# Stepwise mutation of a nanobody against a tegument protein

Target, a tegument protein: MTEIEKLDAMLTELHVNHDLHRRFPEMDKDFSDKDWGWQVTVNDKNFGGNWDAICGYGSYGFKQGLLEVMGNIRDDNGVEGWLTAEQVVEIARKAGQQT

Starting nanobody, numbered sequentially along the chain: QVQLQESGGGLVQAGGSLRLSCAASGNFFSDNIMGWYRQAPGKERELVASIFPTGATLYADSVKGRFTISRDNAKNTVYLQMNSLKPEDTAVYYCAAVGRYGGSVSVPTEETVDYWGQGTQVTVSS

Predicted complex (target, then binder):
Amino acid sequence: MTEIEKLDAMLTELHVNHDLHRRFPEMDKDFSDKDWGWQVTVNDKNFGGNWDAICGYGSYGFKQGLLEVMGNIRDDNGVEGWLTAEQVVEIARKAGQQT
Amino acid sequence: QVQLQESGGGLVQAGGSLRLSCAASGNFFSDNIMGWYRQAPGKERELVASIFPTGATLYADSVKGRFTISRDNAKNTVYLQMNSLKPEDTAVYYCAAVGRYGGSVSVPTEETVDYWGQGTQVTVSS
């Protein structure tokens, strides 16, 4: 399983409101020589609020199959990369506990 | 808030070169997808080149091999080196910041651009 697939499975098991979809569907056509990959979007007040994770061309950690996250699970609303699915879930769980 | 300021445009002979610069204010420049767009008279604005925070790049087919996008995160600056210029490259060139925001993120298009520069004119004479 890829890290984004692991994340999708973990969020499903935890009953977190989320969606898994192609990161840039139109780029799959227009720039088909690049792997744009998948995105998970999360909207769940009990699990870090609004955030997303990606793994695809141009993302932090893409070459290692690792995830990049952005959104409310970041204290500074910045970007963090090179994360495993387990690390992403732990970050989001801690963000949900503090609010 | 990001503010973008282009420079380096002007008049140049066909076959010549220009280097555009775009200075950005703000602390989040290094995590944004940066790009250059252009609009010729009577045409829609089109993507010329994009550069991701990782250094990965994209180019429109019409400029591949002639234009090079780069970024200097220490200076919050994006560059567009334009070589072998053609009259068809005549346009207003815009610096753009395409953010990665929560929710659905589509292609680096006009719809996904969060911040635009004022534009700089490039005129290529034959």

All structures and outcomes below were predicted by computation, and none was tested experimentally.

## Step 1: V105Q

In predicted binding, V105Q left the binder on par with the reference, here the starting design, and was not kept. In CDR3, Val105 had rested against target Phe24, whereas glutamine hydrogen-bonded to target Asp52 and lay against Ile54 and Met70. The pose shifted and binder Gly103 lost its backbone hydrogen bond to target Gln39, so gains and losses may have cancelled.

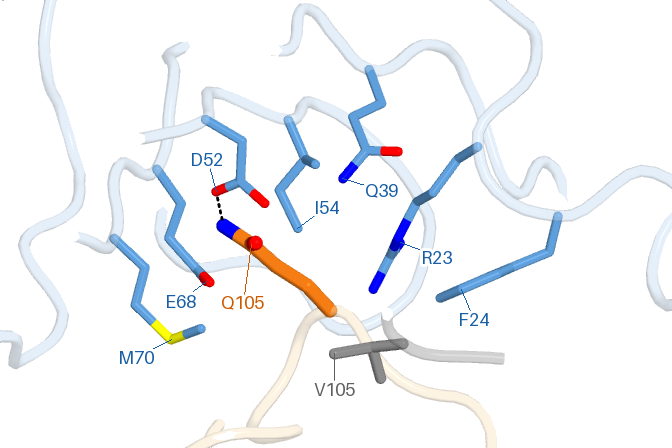
V105Q, with the old binder overlaid on the new pose, showing the old side chain in gray, the new one in orange, and target residues including Phe24, Asp52, Ile54 and Met70 in blue. Throughout, dashed lines are the polar contacts of just the one model drawn; some don't hold up in repeat predictions, and the text doesn't count them.

## Step 2: R100V+G103H

Placed in the reference, R100V+G103H left modelled binding about where it was and was not adopted. Arg100 in CDR3 had formed salt bridges with target Asp52 and Glu68 and packed against Ile54 and Met70, of which valine retained only Met70. Binder His103 grazed the same methionine and lacked the glycine's backbone bond to target Gln39. The contacts did not explain why these losses cost so little.

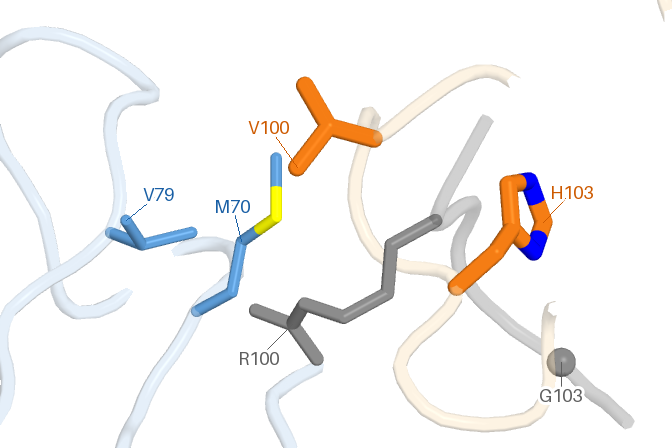
R100V+G103H near target Met70 and Val79, with the old binder overlaid on the new pose.

## Step 3: G102I

For the G102I variant, the predicted strength of binding shrank sharply, and the reference stood. Gly102 in CDR3 had only brushed target Asp52, and with isoleucine the binder could not be placed reliably. A branched side chain may have been hard to accommodate in the loop as it then was.

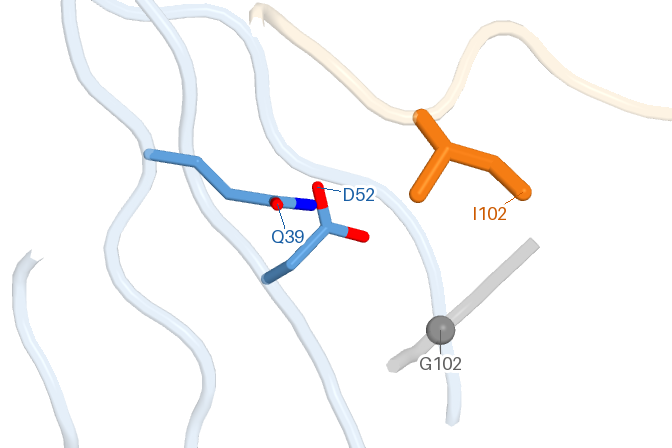
G102I near target Gln39 and Asp52, with the variant overlaid on the earlier pose.

## Step 4: T54W+G103Q

In this model, T54W+G103Q appeared to leave the binder far worse at binding the target, and it was discarded. Thr54 in CDR2 had hydrogen-bonded to the backbone of target Gly58 and fitted against the loop from Gly58 to Tyr60, while the backbone of binder Gly103 bonded to target Gln39. No dependable pose emerged for the variant. Tryptophan lacks threonine's hydroxyl and may have crowded that loop, although its effect was not isolated.

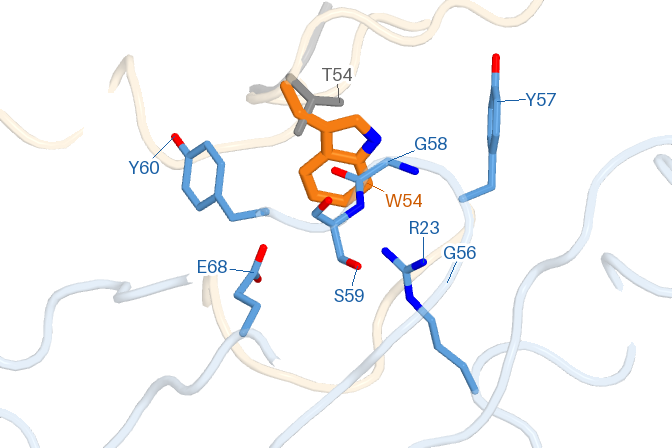
T54W beside target Gly58, Ser59 and Tyr60, with the variant overlaid on the earlier pose.

## Step 5: S30D+L58Y

The S30D+L58Y variant was predicted to bind less strongly than the reference and was dropped. Ser30 in CDR1 had made no persistent contact, but Leu58 in CDR2 had nestled against target Phe31, Lys34 and Trp36. The variant's placement was uncertain. A larger, more polar tyrosine may have suited this mostly hydrophobic patch poorly, though the aspartate could also have contributed.

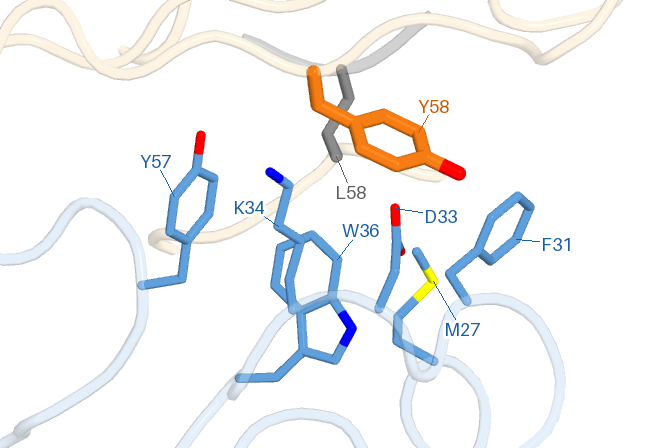
L58Y with target Phe31, Lys34 and Trp36.

## Step 6: Y101K+V105Q

In predicted binding, Y101K+V105Q made the binder superior to the reference, and the variant took its place. In CDR3, Tyr101 had lightly touched target Asp52 and Met70, whereas lysine found no regular partner. Binder Gln105 only skimmed target Phe24, against which valine had packed. The loop also exchanged backbone hydrogen bonds, losing that from Gly103 to target Gln39 and gaining one from Ser104 to target Asp52. Because V105Q alone had been neutral, the gain probably required Y101K, perhaps acting through loop shape or a positive charge near acidic target residues.

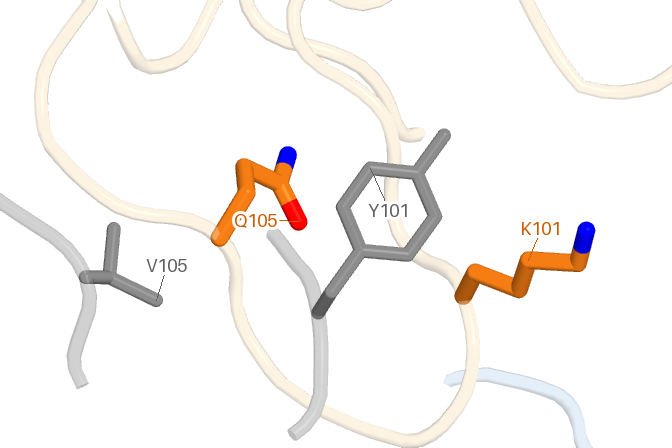
Y101K+V105Q, with the old binder overlaid on the new pose and no target residue near enough to be drawn.

## Step 7: G103S

Added to the new reference, G103S left computed binding essentially unchanged and was not kept. Gly103 in CDR3 had made glancing contact with target Asp52 and Met70. Serine added only a similarly faint touch on target Gln39, consistent with the neutral result.

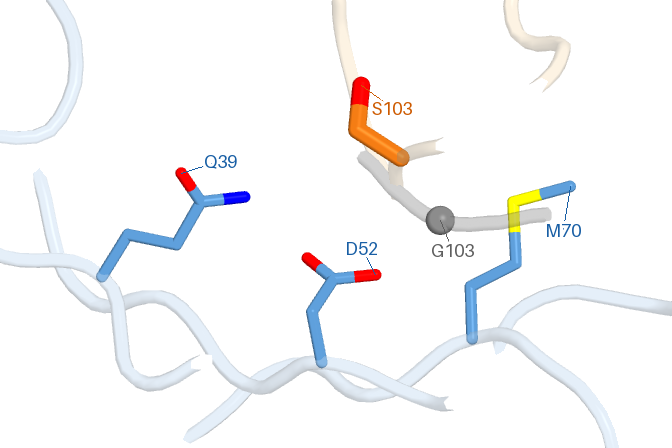
G103S with target Gln39, Asp52 and Met70.

## Step 8: L58P

With L58P, the modelled strength of binding shrank, and the mutation was rejected. Proline at this CDR2 position still met target Phe31 and Trp36 but exchanged Lys34 for Tyr57. Binder Leu47 and Ala60 gained packing against target Met27 and Phe31, respectively, and binder Asp61 formed a backbone hydrogen bond with target Asp30. These additions apparently did not offset the removal of leucine and the loss of the hydrogen bond from binder Asp31 to target Tyr60.

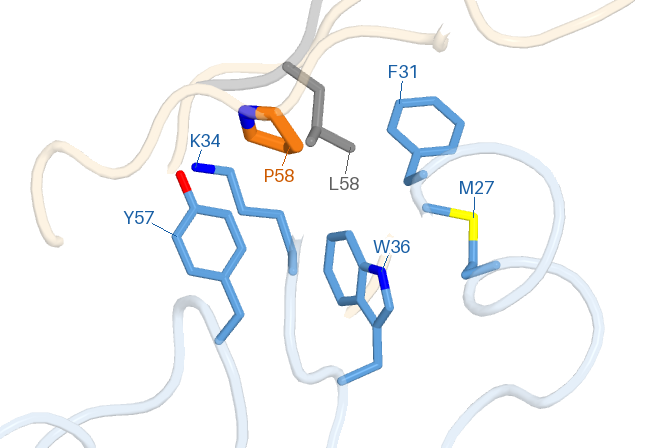
L58P with target Phe31, Lys34, Trp36 and Tyr57.

## Step 9: S30M+D31M

In this model, S30M+D31M appeared to leave the binder worse at binding, so the reference was retained. In CDR1, residue 30 grazed target Tyr60 both before and after, but Met31 lost the aspartate's hydrogen bond to that tyrosine and made no lasting contact. Binder Pro53 also came away from target Tyr60. A looser hold on the tyrosine plausibly outweighed a new salt bridge between binder Lys64 and target Asp33.

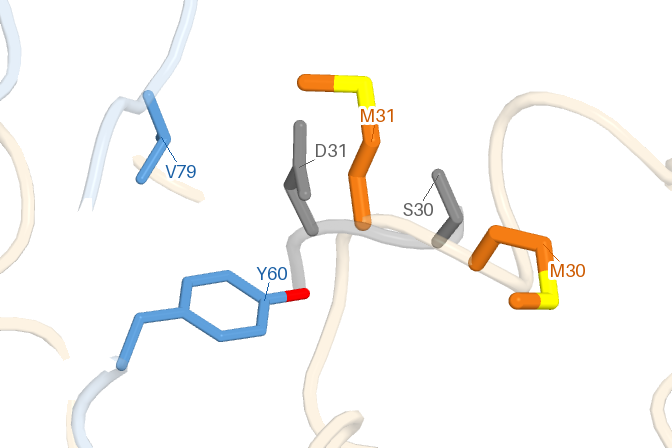
S30M+D31M with target Tyr60 and Val79.

## Step 10: T57S+Q105I

The T57S+Q105I variant was expected to bind about as strongly as the reference and was not carried forward. Residue 57 in CDR2 bonded to target Tyr57 through its backbone, which serine did as well as threonine. In CDR3, isoleucine at 105 reached target Phe24 as marginally as glutamine had. Neither exchange seemed to disturb anything important.

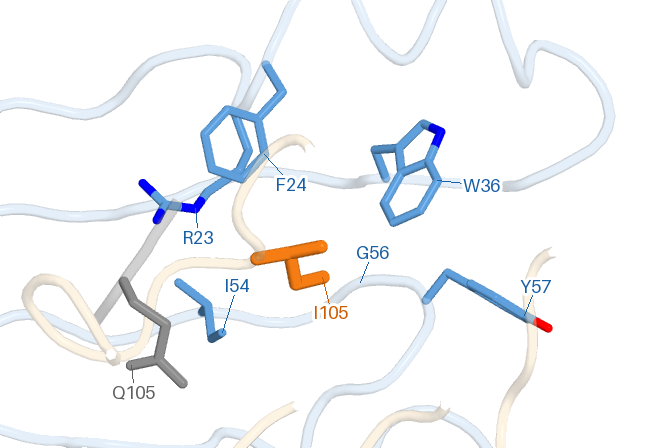
Q105I near target Arg23, Phe24 and Trp36, with the old binder overlaid on the new pose.

## Step 11: F52L

In predicted binding, F52L made the binder inferior to the reference and was set aside. Phe52 in CDR2 had lain against target Trp36 and Gly58, and the smaller leucine reached only Gly58. Binder Pro53 lost target Tyr60, while binder Arg100 lost its salt bridge with target Glu68 and its packing against Val79. In return, binder Lys64 paired with target Asp33, and binder Gln105 engaged target Glu68 and Met70. The aromatic contact with the tryptophan may therefore have helped to seat the wider interface.

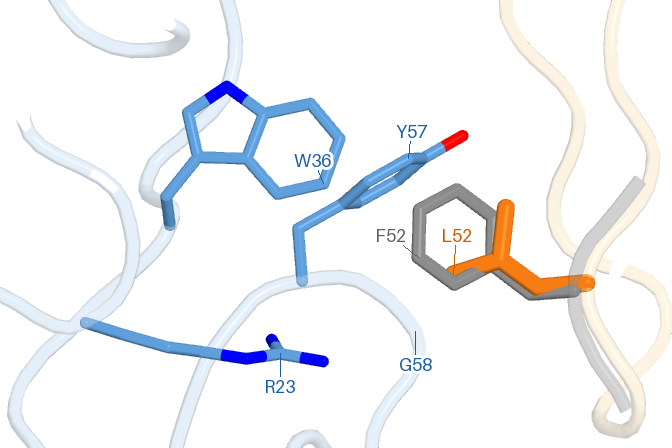
F52L with target Arg23, Trp36, Tyr57 and Gly58.

## Step 12: P53L+R100H

Introduced into the reference, P53L+R100H shifted modelled binding unfavorably and was not adopted. Leu53 in CDR2 packed against target Tyr60 as proline had. His100 in CDR3 kept target Met70 but lost the arginine's salt bridge with Glu68 and contact with Val79. Binder Asp31 no longer bonded to target Tyr60, although binder Lys64 gained a salt bridge with target Asp33. Since the arginine had been replaced without net cost in step 2, the decline could not simply be assigned to its removal.

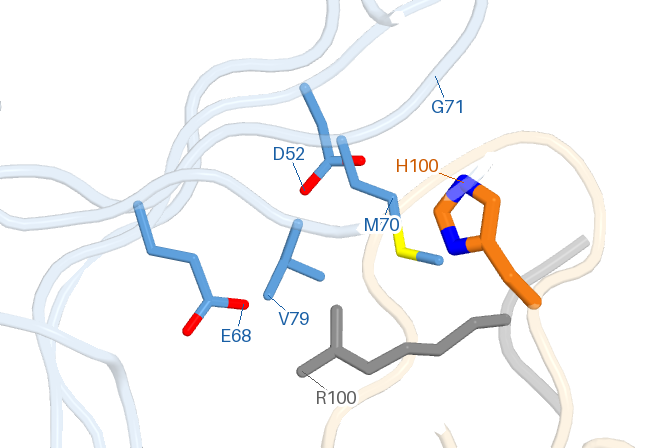
R100H with target Asp52, Glu68, Met70 and Val79.

## Step 13: D31Y

For the D31Y variant, computed binding weakened, and the reference stood. In CDR1, the aspartate's hydrogen bond to target Tyr60 gave way to tyrosine packing against target Gly78 and Val79. Binder Pro53 and Arg100 lost their contacts with target Tyr60 and Val79, respectively. This single mutation suggested that a short hydrogen-bond acceptor suited the site better than a bulky ring.

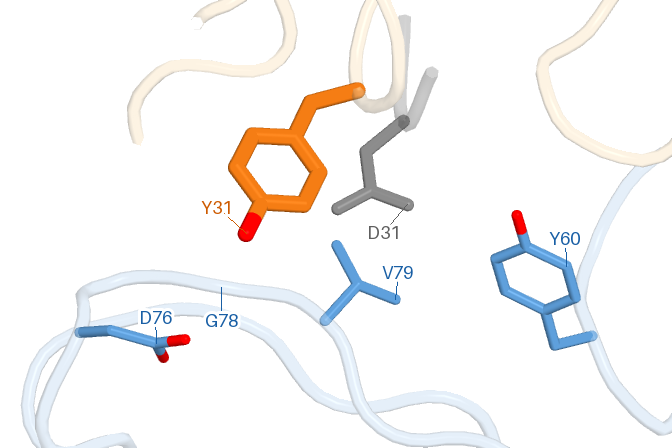
D31Y with target Tyr60, Gly78 and Val79.

## Step 14: P53L+L58S

In this model, P53L+L58S appeared to leave the binder much worse at binding, and it was discarded. In CDR2, Pro53 had contacted target Tyr60, and Leu58 had covered target Phe31, Lys34 and Trp36. The variant did not settle into a credible pose. A small, polar serine would probably cover that patch poorly, but P53L had also been present in the decline at step 12 and may have shared responsibility.

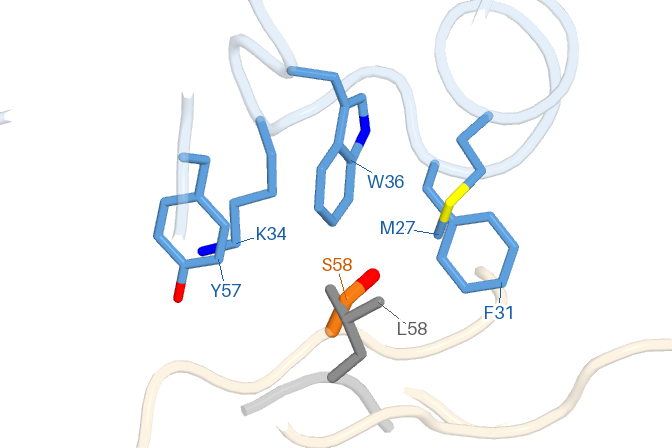
L58S with target Phe31, Lys34 and Trp36.

## Step 15: G102I

The G102I variant, now built on Y101K+V105Q, was predicted to bind far more strongly than the reference and replaced it. Where Gly102 in CDR3 had only brushed target Asp52, isoleucine packed against target Asn50, Trp51, Met70 and Gly71. Target Asp52 gained a salt bridge with binder Arg100 and bonded to the backbone of binder Gly103 instead of Ser104. The same mutation had been highly unfavorable in step 3, so the neighboring changes presumably allowed the loop to bury this hydrophobic side chain against the target.

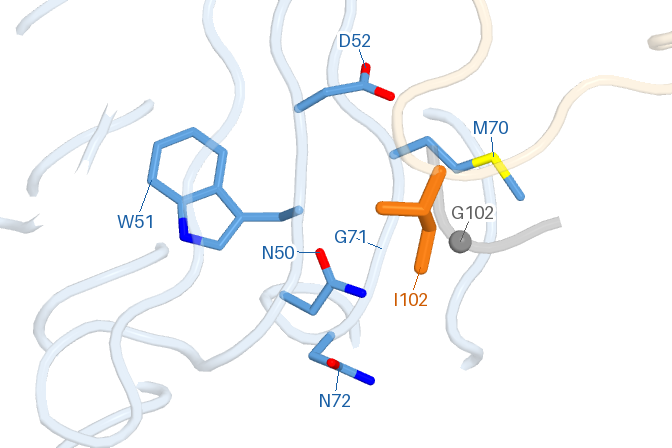
G102I with target Asn50, Trp51, Met70 and Gly71.

## Step 16: D31V+I102Y

In predicted binding, D31V+I102Y was inferior to the updated reference and was not kept. Val31 in CDR1 gave up the aspartate's hydrogen bond to target Tyr60 and its contact with Val79. Tyr102 in CDR3 bonded to the backbone of target Val42 and retained Asn50 and Trp51, but lost Met70 and Gly71. Either mutation could have been responsible, and the result agreed with earlier replacements of binder Asp31.

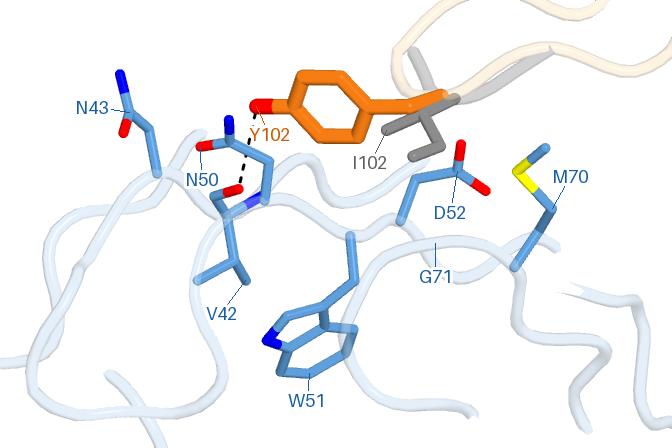
I102Y with target Val42, Asn50, Trp51 and Met70.

## Step 17: P53A+V107P

Placed in the reference, P53A+V107P shifted modelled binding favorably, and both mutations were carried forward. Ala53 in CDR2 preserved the contact with target Tyr60. Pro107 in CDR3 stayed against target Phe24 and Met27 and exchanged Trp36 for the helical residue Glu26, while binder Arg100 lost its packing against target Val79. Proline may have stiffened the loop in a useful shape, but neither mutation was tested alone.

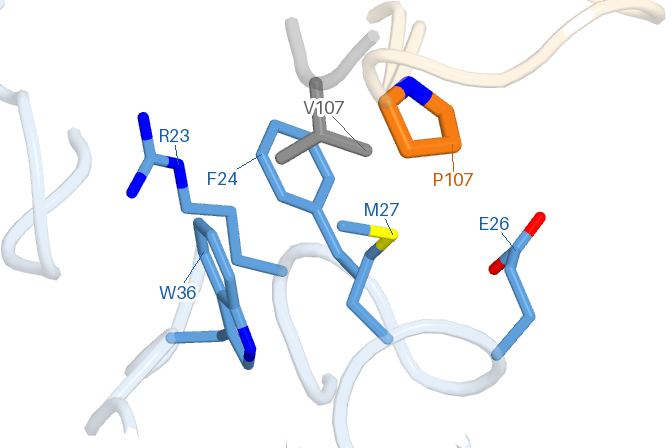
V107P with target Phe24, Glu26, Met27 and Trp36.

## Step 18: F29I+G103K

For the F29I+G103K variant, the predicted strength of binding fell steeply, and the reference was retained. Residue 29 in CDR1 had no consistent target contact in either form. Residue 103 in CDR3 remained peripheral, with glycine grazing target Gln39, Thr41 and Asp52, and lysine grazing Asn50, Asp52 and Met70. Binder Gln105 gained packing against target Ile54. These modest differences did not account for so large a loss.

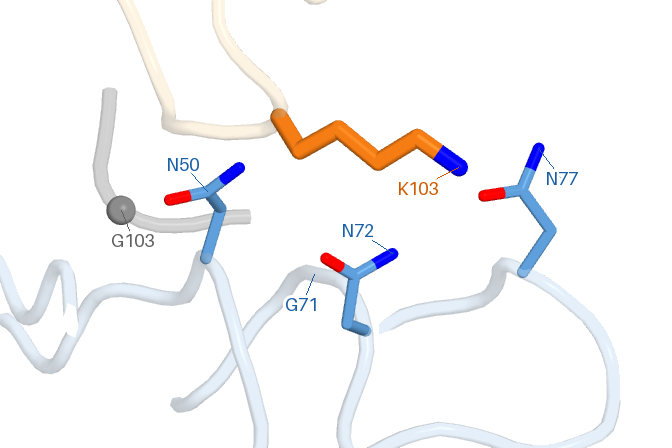
G103K near target Asn50, Gly71 and Asn72, with the old binder overlaid on the new pose.

## Final design: P53A+Y101K+G102I+V105Q+V107P

The best design combined the mutations of steps 6, 15 and 17. It was predicted to bind far better than the starting nanobody, with a confidently modelled interface.

Final sequence: QVQLQESGGGLVQAGGSLRLSCAASGNFFSDNIMGWYRQAPGKERELVASIFATGATLYADSVKGRFTISRDNAKNTVYLQMNSLKPEDTAVYYCAAVGRKIGSQSPPTEETVDYWGQGTQVTVSS

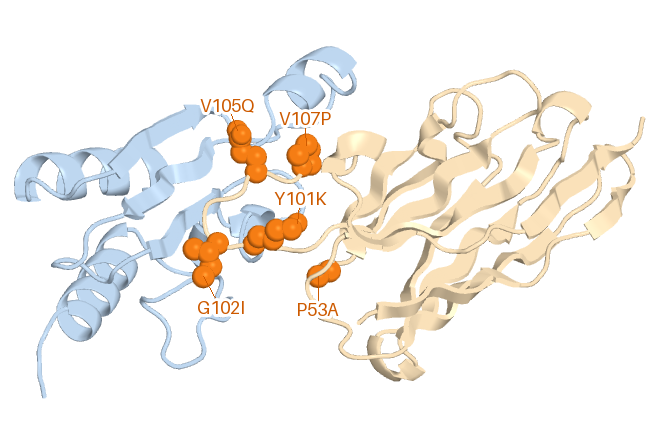
The whole final complex, with the target in pale blue, the binder in pale orange and the side chains that differ from the start as orange spheres.

## What the predictions favored

In CDR1 and CDR2, the predictions favored keeping most of the original chemistry. Target Tyr60 was held by a hydrogen bond from binder Asp31 and by compact residues at binder positions 53 and 54, with Thr54 also bonding to the backbone of target Gly58. Binder Ala56 and the backbone of residue 57 engaged target Tyr57. An aromatic ring at binder position 52 suited target Trp36, and leucine at 58 suited the patch formed by target Phe31, Lys34 and Trp36.

In CDR3, the favored arrangement placed a hydrophobic isoleucine at 102 against target Asn50 and Gly71, a benefit seen only with binder Lys101 and Gln105 in place. Binder Pro107, introduced together with Ala53, lay against target Phe24, Glu26 and Met27. Binder Arg100 complemented the acidic target residues Asp52 and Glu68, although it was not shown to be essential.

The predictions disfavored every variant that replaced binder Asp31, Phe52 or Leu58, even when new contacts appeared elsewhere, as well as the pairs T54W+G103Q, P53L+R100H and F29I+G103K. Overall, they favored preserving the hold on the target's aromatic residues while adding CDR3 packing that suited the surrounding loop sequence.